# Fitting a two-helix minibinder to a Campylobacter oxidoreductase

How can a small, soluble protein cover a surface made largely of leucine, isoleucine and phenylalanine, with arginine and lysine scattered among them? Oily side chains offer few directional bonds to guide a partner, while charged ones are costly to bury. This is the problem posed by a mostly helical site on an SDR family NAD(P)-dependent oxidoreductase from an unclassified Campylobacter.

Target sequence: MNKTALITGASSGLGREFAWICAENGYDLVITARNTDALNALKTELEAKFGVRVFVFGADLSQNTSADKICEFARENSLKIDILINNAGFGDHGEFAKSDLKKQLEMVQVNIASLLNLTHYFANLMIEQNGGKILNIASAASLTAGPKMSVYYASKAFVRNFSVALGEELRAQNISVTAFCPGPVATNFGERAGVKNAKIFARSDDANAVARRGFEAMMSGKTLVYDGRFMLLANLLTRIFPLKFCAKVTGFLNG

Starting binder, 64 residues: MNEKFREYVKEMILTLIKMYEEGKKTGALTEEEMELIKEFIEYLKELYRYLAKEAGDDSELPWQ

In silico complex, binder last:
Amino acid sequence: MNKTALITGASSGLGREFAWICAENGYDLVITARNTDALNALKTELEAKFGVRVFVFGADLSQNTSADKICEFARENSLKIDILINNAGFGDHGEFAKSDLKKQLEMVQVNIASLLNLTHYFANLMIEQNGGKILNIASAASLTAGPKMSVYYASKAFVRNFSVALGEELRAQNISVTAFCPGPVATNFGERAGVKNAKIFARSDDANAVARRGFEAMMSGKTLVYDGRFMLLANLLTRIFPLKFCAKVTGFLNG
Amino acid sequence: MNEKFREYVKEMILTLIKMYEEGKKTGALTEEEMELIKEFIEYLKELYRYLAKEAGDDSELPWQ
């Protein structure tokens, strides 16, 4: 029987690319997201191309019962999950005081609580099966505070710190936990200032290439990965400058 | 807005020059980190010159 990967947020973006890469590497899949039409199309394509089995489970992780239902689905189908990719997440933009609080709390539910629920359940099963790999998708936002995106930035910082801590806890049990921090979509920082010549901002935004690097980092058992020279620089800068200063700069950049 | 942002850029330049020089003396930064800082300092200097010109400010550059 093939090893199985469970991927959240799998209907588009990095999640879709993770599903593709896992199938290419011979993994059966559990793919989950809200858009079941997109998931079923992906299932058909992957099964035809790679001959793996793909299980589709439609779920809205902003609902506090959805992670439990994913776990039940895996149990009812006797699925042994060898890879868990926590990719589902979303952000917002705007002043917190003027925001829709319900949407802010949904962001916490998806980016944090559902990730915790799935990770707790499957990490325990991985301990019993003497192995597994967990990939948690963080962000450049995990490095600092972001005015006008305060909950989003905080949620990604949570994911980064939690993943590093959990990876340390599980190392002896042949379980790796990787926090993967992809760089942002190219900011208009230089464009707003009319300066675009810095080599450190030159990188590919190709979702497949980013996902492939994240997959390889997970397969190598890396704990924390900053994807590219921009992310390495960003991490260094946020360690040099006080948090209040970083927040001022980030607030300017977030507009 | 541009005045406030230019002050942030100035603060970054001066801080990073100091860190670069201390890193050279002490070896506290890896070669990759030193190269990234050096590249970013030059980017920020270019950005500062642009912002100063846009504001009509011909004052002496703060790192000189």

All structures and outcomes here come from computation, not from experiment. Each round makes one or two substitutions in the current lead, which at first is the starting binder.

## The middle of the interface

Round 1 changes binder leucine 16 to tyrosine and phenylalanine 40 to isoleucine. Leu16, in helix 1, rests against target Leu237, Ile240 and Phe241, while Phe40, in helix 2, meets target Leu233 and Leu237. Is the pair predicted to be good or bad for binding?

Result: Very bad, and the lead is unchanged. The variant has no reliable bound position. Enlarging one side chain while shrinking the other may spoil their fit around target Leu237, though neither can be blamed alone.

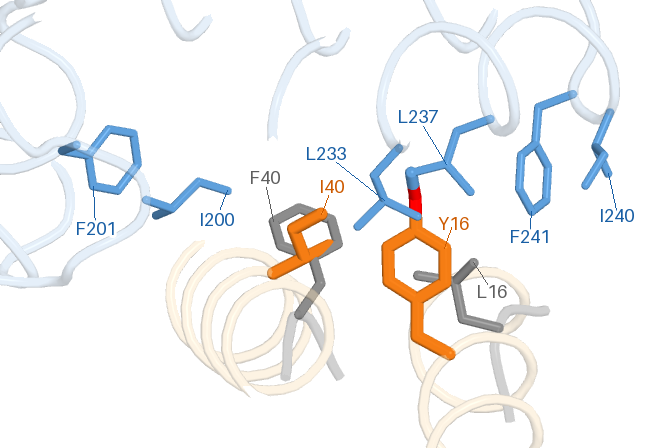
Leucine 16 to tyrosine and phenylalanine 40 to isoleucine near target Leu233, Leu237 and Phe241, with old side chains gray, new ones orange and target residues blue. These views use one predicted model apiece and draw its polar contacts as dashes; the description keeps to bonds found in a majority of the models.

Round 2 changes binder leucine 36 to methionine. Leu36 lies in helix 2 against target Arg229, Leu232 and Leu233. How does the variant stack up against the current lead on predicted binding?

Result: Far behind it, with no dependable model of the complex. Methionine is also hydrophobic, so the likely loss is leucine's compact, branched shape.

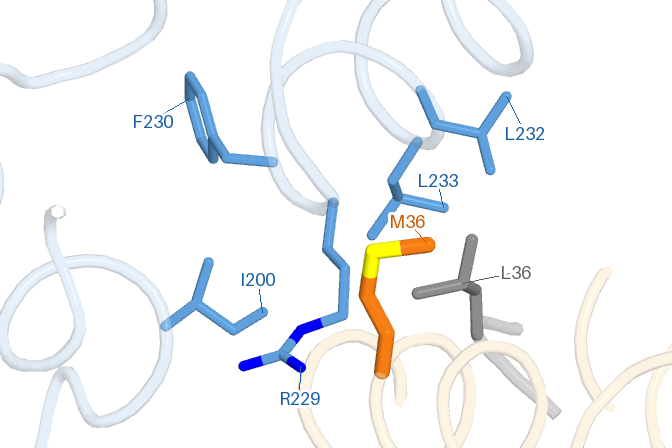
Leucine 36 to methionine beside target Arg229, Leu232 and Leu233.

Round 3 changes binder leucine 16 to glutamine, opposite target Leu237, Ile240 and Phe241. Would you expect this to be favourable or unfavourable for binding?

Result: Strongly unfavourable in the prediction, which cannot place the binder with confidence. An amide among these nonpolar residues would probably give up water without gaining hydrogen bonds.

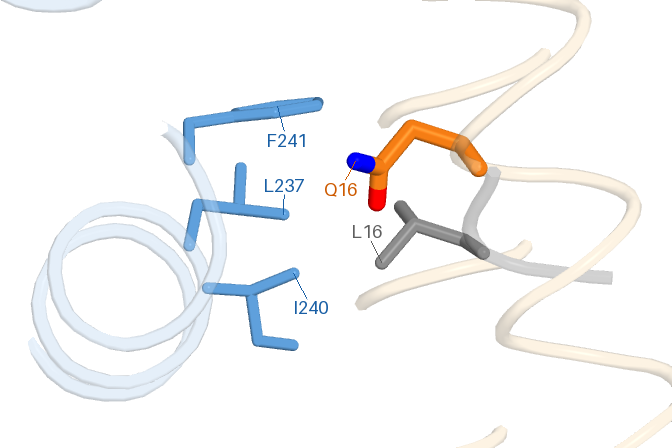
Leucine 16 to glutamine beside target Leu237, Ile240 and Phe241.

## The flanking aromatics and the rim

Round 4 changes binder tyrosine 8 to phenylalanine and glutamate 46 to asparagine. Tyr8, in helix 1, touches target Phe245, Lys248 and Val249; Glu46, in helix 2, has no lasting target contact. Is modelled complex formation favoured or disfavoured?

Result: Disfavoured. Phe8 keeps the same neighbours and Asn46 finds none, so the contacts do not explain the loss. The missing hydroxyl or the missing charge could be responsible.

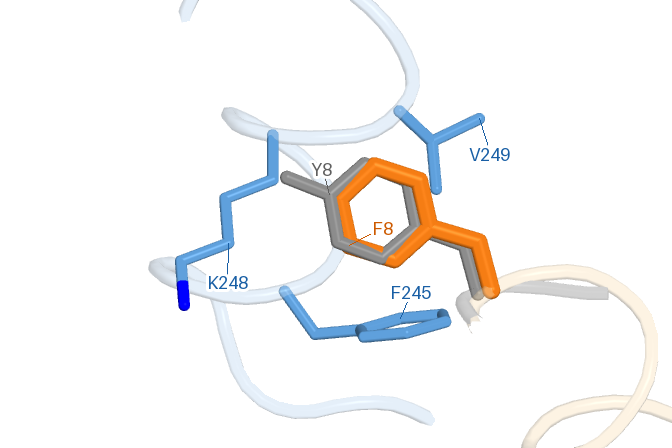
Tyrosine 8 to phenylalanine beside target Phe245, Lys248 and Val249.

Round 5 changes binder tyrosine 43 to valine. This helix 2 ring lies against target Phe189, Val195, Ala198 and Phe201. Is that good or bad for predicted binding?

Result: Neither, and the lead keeps Tyr43. Valine reaches only target Val195 and Phe201, which suggests that a smaller nonpolar contact suffices in this design.

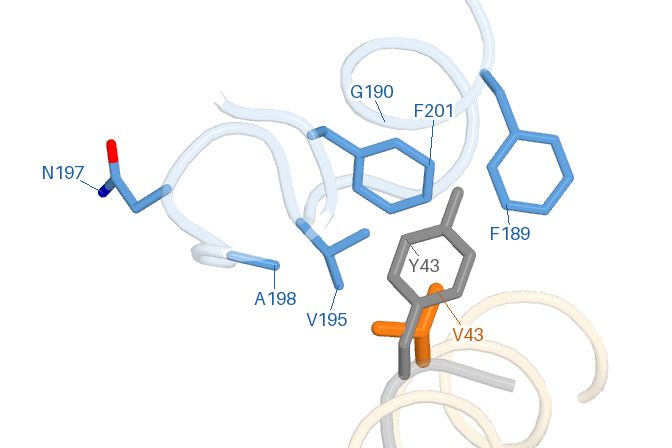
Tyrosine 43 to valine beside target Phe189, Val195 and Phe201.

Round 6 changes binder methionine 1 to aspartate and leucine 47 to glutamate. Met1, at the N-terminus, touches target Phe252; Leu47, in helix 2, touches target Phe189 and Ala193. How does predicted binding compare with the current lead's?

Result: It comes out ahead, and both substitutions are carried forward. Asp1 only grazes target Phe252, Glu47 has no steady partner, and binder Phe5 gains target Leu253. These rim positions may suit charged groups that can stay in water, but their separate effects are unknown.

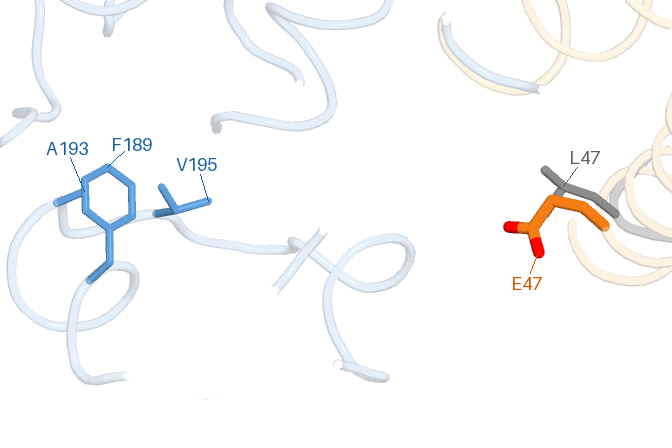
Leucine 47 to glutamate near target Phe189, Ala193 and Val195.

## The opening turns of both helices

Round 7 changes binder glutamate 32 to methionine and leucine 36 to asparagine, both in helix 2. Glu32 brushes target Leu232, and Leu36 sits against target Arg229 and Leu232. Does the prediction favour or disfavour complex formation?

Result: It is heavily disfavoured, and no convincing pose emerges. Losing the branched leucine is a plausible cause, given round 2, although Met32 may contribute.

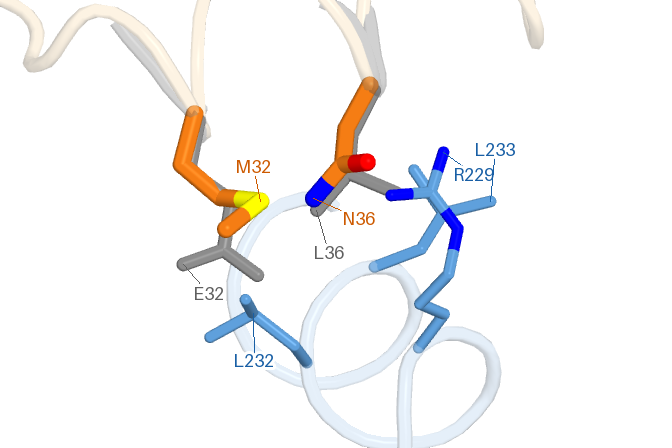
Glutamate 32 to methionine and leucine 36 to asparagine, overlaid on the earlier pose near target Arg229, Leu232 and Leu233.

Round 8 changes binder phenylalanine 5 to tryptophan. Phe5, early in helix 1, contacts target Phe252 and Leu253. Is this favourable or unfavourable for computed binding?

Result: Favourable, and Trp5 joins the lead. It keeps both contacts and adds target Phe189 and Val249, so the larger ring probably bridges these target helices more fully. Elsewhere, binder Leu16, Leu36 and Tyr43 pick up target Ile240, Ile200 and Ala193, respectively.

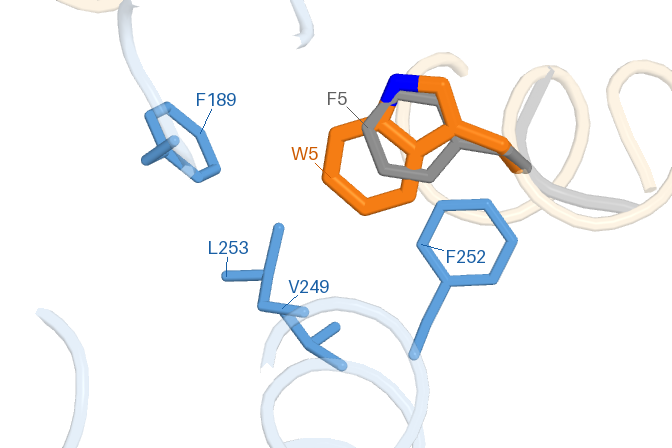
Phenylalanine 5 to tryptophan near target Phe189, Val249, Phe252 and Leu253, with the old binder overlaid on the new pose.

Round 9 changes binder tryptophan 5 to phenylalanine and tyrosine 8 to phenylalanine. Trp5 touches target Phe189, Val249, Phe252 and Leu253, and Tyr8 touches target Phe245, Lys248 and Val249. Good or bad for predicted binding?

Result: Very bad. Phe5 loses target Phe189 and Val249, Phe8 adds target Phe252, and binder Leu16 and Leu36 shed contacts. Undoing round 8 likely explains part of the drop, and its size hints that the Tyr8 hydroxyl also matters.

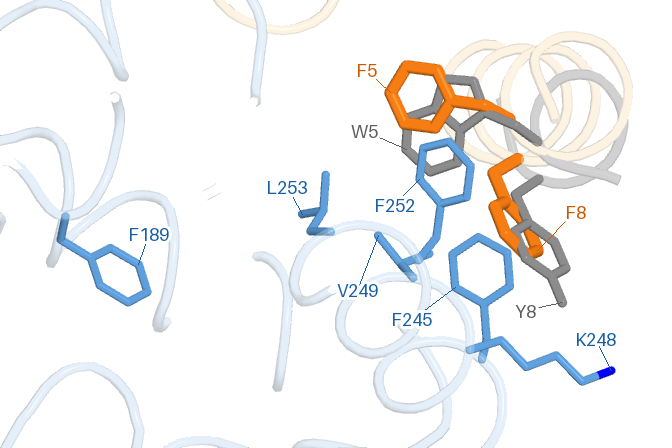
Tryptophan 5 and tyrosine 8, each changed to phenylalanine, near target Phe189, Phe245 and Phe252.

## Along helix 2

Round 10 changes binder isoleucine 37 to lysine. Ile37 leans on target Leu236. Where does the variant stand against the current lead on modelled binding?

Result: Far behind, without a trustworthy pose. Lysine probably brings a charge into a spot that offers it no compensation.

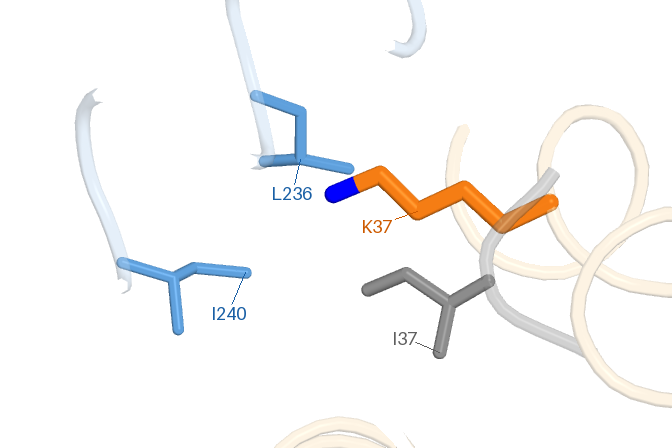
Isoleucine 37 to lysine, overlaid on the earlier pose near target Leu236 and Ile240.

Round 11 changes binder leucine 36 to tyrosine. Leu36 now nestles among target Ile200, Arg229, Leu232 and Leu233. Is the substitution predicted to be favourable or unfavourable for binding?

Result: Highly unfavourable. The binder adopts a different pose, with Tyr36 against target Phe241, Pro242 and Phe245. The ring seems too bulky for a spot that leucine fits closely.

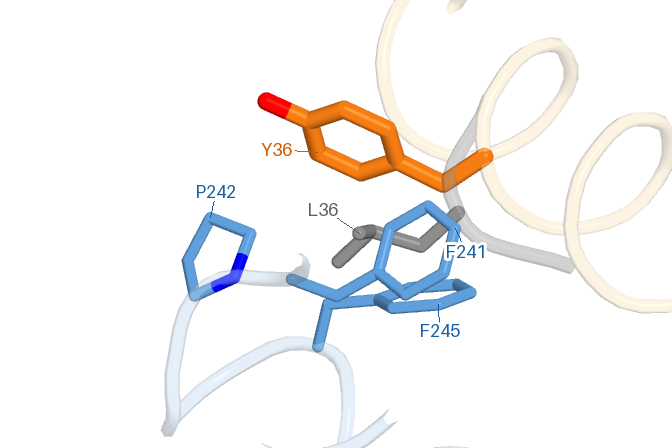
Leucine 36 to tyrosine with target Phe241, Pro242 and Phe245, the old binder overlaid on the new pose.

Round 12 changes binder glutamate 39 to aspartate and tyrosine 43 to methionine. Glu39 forms a salt bridge with target Arg229. Tyr43 now hydrogen-bonds to the backbone of target Phe189 and touches that residue, Ala193, Val195 and Phe201. Is computed complex formation favoured or disfavoured?

Result: Strongly disfavoured, and the binder's placement becomes uncertain. Aspartate may be too short for the salt bridge, and methionine cannot donate tyrosine's hydrogen bond, but the effects cannot be separated.

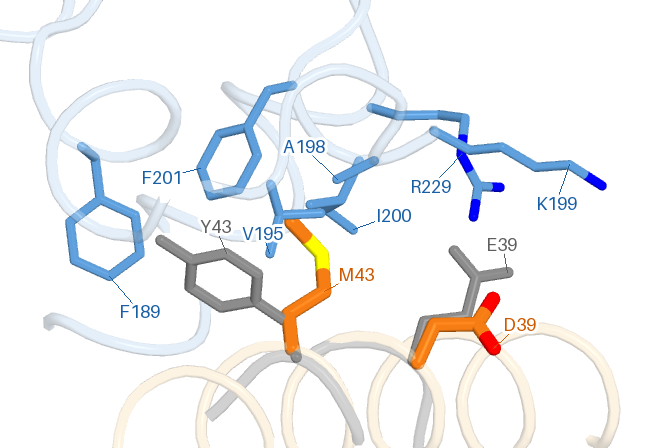
Glutamate 39 to aspartate and tyrosine 43 to methionine, overlaid on the earlier pose near target Phe189, Phe201 and Arg229.

Round 13 changes binder tyrosine 43 to glutamine, replacing the same ring beside target Phe189, Ala193, Val195 and Phe201. Is this good or bad for modelled binding?

Result: Very bad. Gln43 only skims target Val195 and Ala198, while binder Leu36 loses target Ile200 and Glu47 loses a contact with target Ala193. Since valine is tolerated in the starting design, nonpolar contact may matter more here than size.

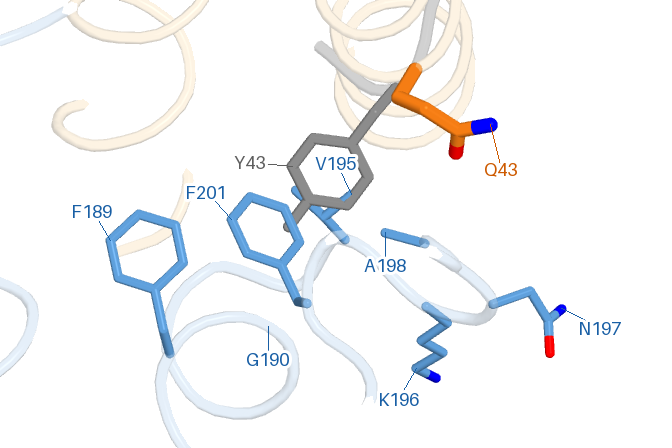
Tyrosine 43 to glutamine near target Phe189, Val195, Ala198 and Phe201.

## The periphery and helix 1

Round 14 changes binder aspartate 1 to tryptophan and leucine 29 to isoleucine. Asp1 lightly touches target Phe252, and Leu29, in the loop between the helices, just reaches target Leu236. How does the variant compare with the current lead on predicted binding?

Result: Far behind it. Ile29 has no stable contact, yet binder Trp1, Lys4 and Tyr8 all settle against target Phe252, and Glu39 gains target Ile200. These contacts do not account for the drop, and they show that touching more of the target need not help.

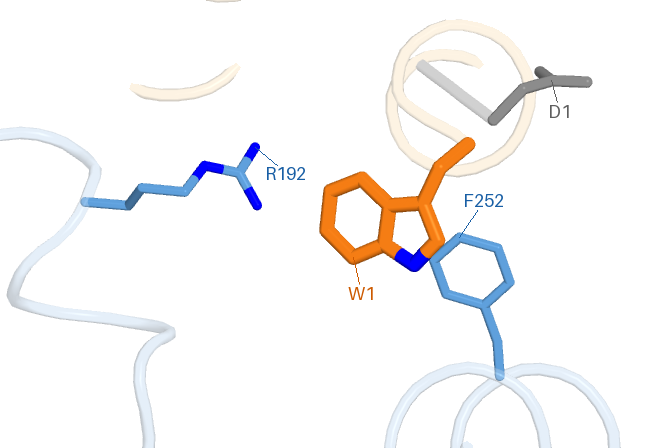
Aspartate 1 to tryptophan near target Arg192 and Phe252.

Round 15 changes binder methionine 19 to threonine. Met19, late in helix 1, rests on target Ile240. Would you call this favourable or unfavourable for predicted binding?

Result: Favourable, and Thr19 is carried forward. It touches the same target residue, so the contacts give no clear reason. A shorter side chain may sacrifice less freedom of movement on binding.

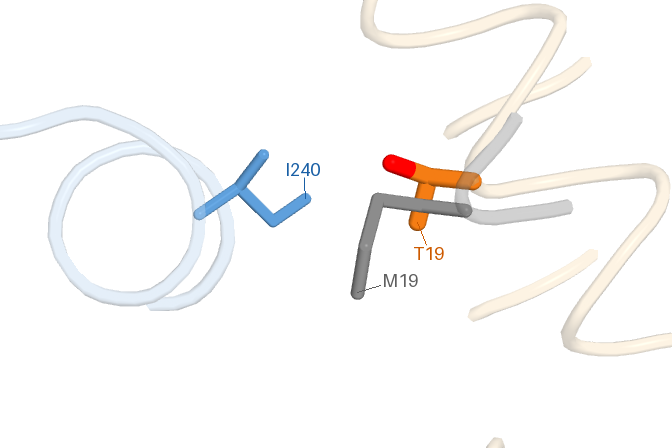
Methionine 19 to threonine beside target Ile240.

Round 16 changes binder tyrosine 50 to glutamine. Tyr50, late in helix 2, makes no consistent contact with the target. Is predicted complex formation favoured or disfavoured?

Result: Neither, and the lead keeps Tyr50. Gln50 also lacks a steady partner, which probably explains why so little changes.

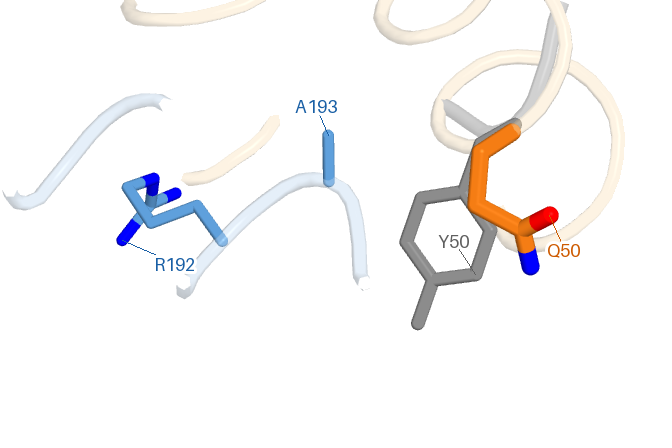
Tyrosine 50 to glutamine with target Arg192 and Ala193.

Round 17 changes binder tryptophan 5 to phenylalanine and methionine 12 to tryptophan. Trp5 now contacts target Phe189, Arg192, Val249, Phe252 and Leu253; Met12, further along helix 1, contacts target Phe241 and Phe245. Is the pair good or bad for computed binding?

Result: Very bad. Trp12 adds target Phe189 and Val249, but Phe5 lets go of target Val249 and Leu253, and binder Leu16 loses target Ile240. A large ring at position 12 apparently cannot stand in for Trp5, and it may cause crowding of its own.

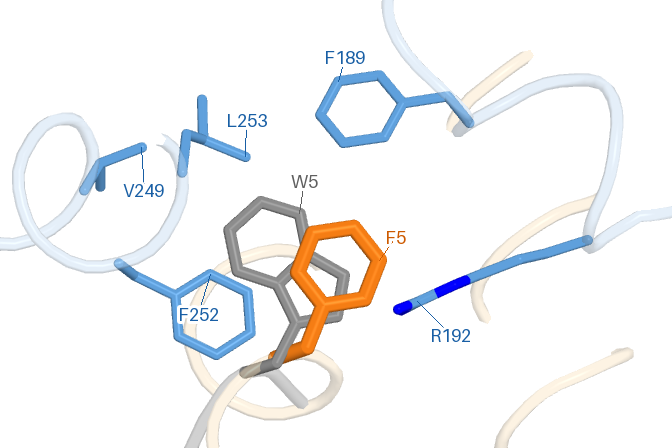
Tryptophan 5 to phenylalanine near target Phe189, Arg192, Val249, Phe252 and Leu253.

## The whole interface

The best design carries Asp1, Trp5, Thr19 and Glu47. It is predicted to bind far better than the starting binder, through a confidently modelled interface.

Final sequence: DNEKWREYVKEMILTLIKTYEEGKKTGALTEEEMELIKEFIEYLKEEYRYLAKEAGDDSELPWQ

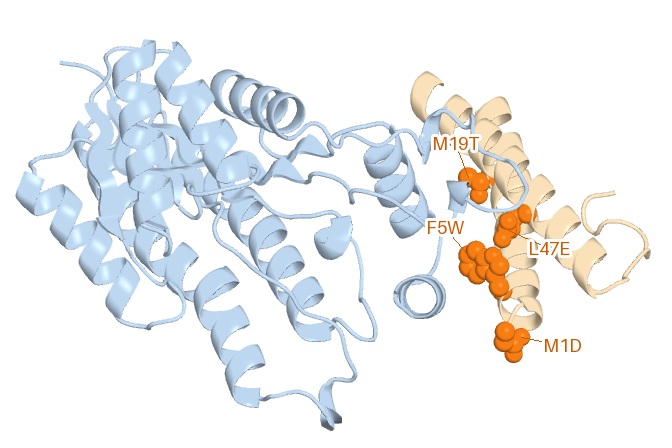
The final complex, with the target pale blue, the binder pale orange and side chains that differ from the start shown as orange spheres.

On binder helix 1, the predictions favour tryptophan at position 5, spanning target Phe189, Val249, Phe252 and Leu253, and leucine at 16, against target Leu237, Ile240 and Phe241. Threonine is preferred to methionine at 19. Binder Tyr8 and Met12 cover target Phe245 and seem worth keeping, though both are only changed in pairs.

On helix 2, they favour leucine specifically at 36, isoleucine over lysine at 37, and nonpolar contact at 43. Binder Phe40 sits in the hydrophobic middle, while Glu33, Glu39 and Glu47 form salt bridges in the final model with target Arg239, Arg229 and Arg192, respectively. None of these four binder residues is tested alone.

Overall, the predictions favour closely fitted hydrophobic side chains bordered by acidic ones. They argue against amides or charges in the oily centre, against reshaping Leu36, and against adding bulk simply to reach more of the target.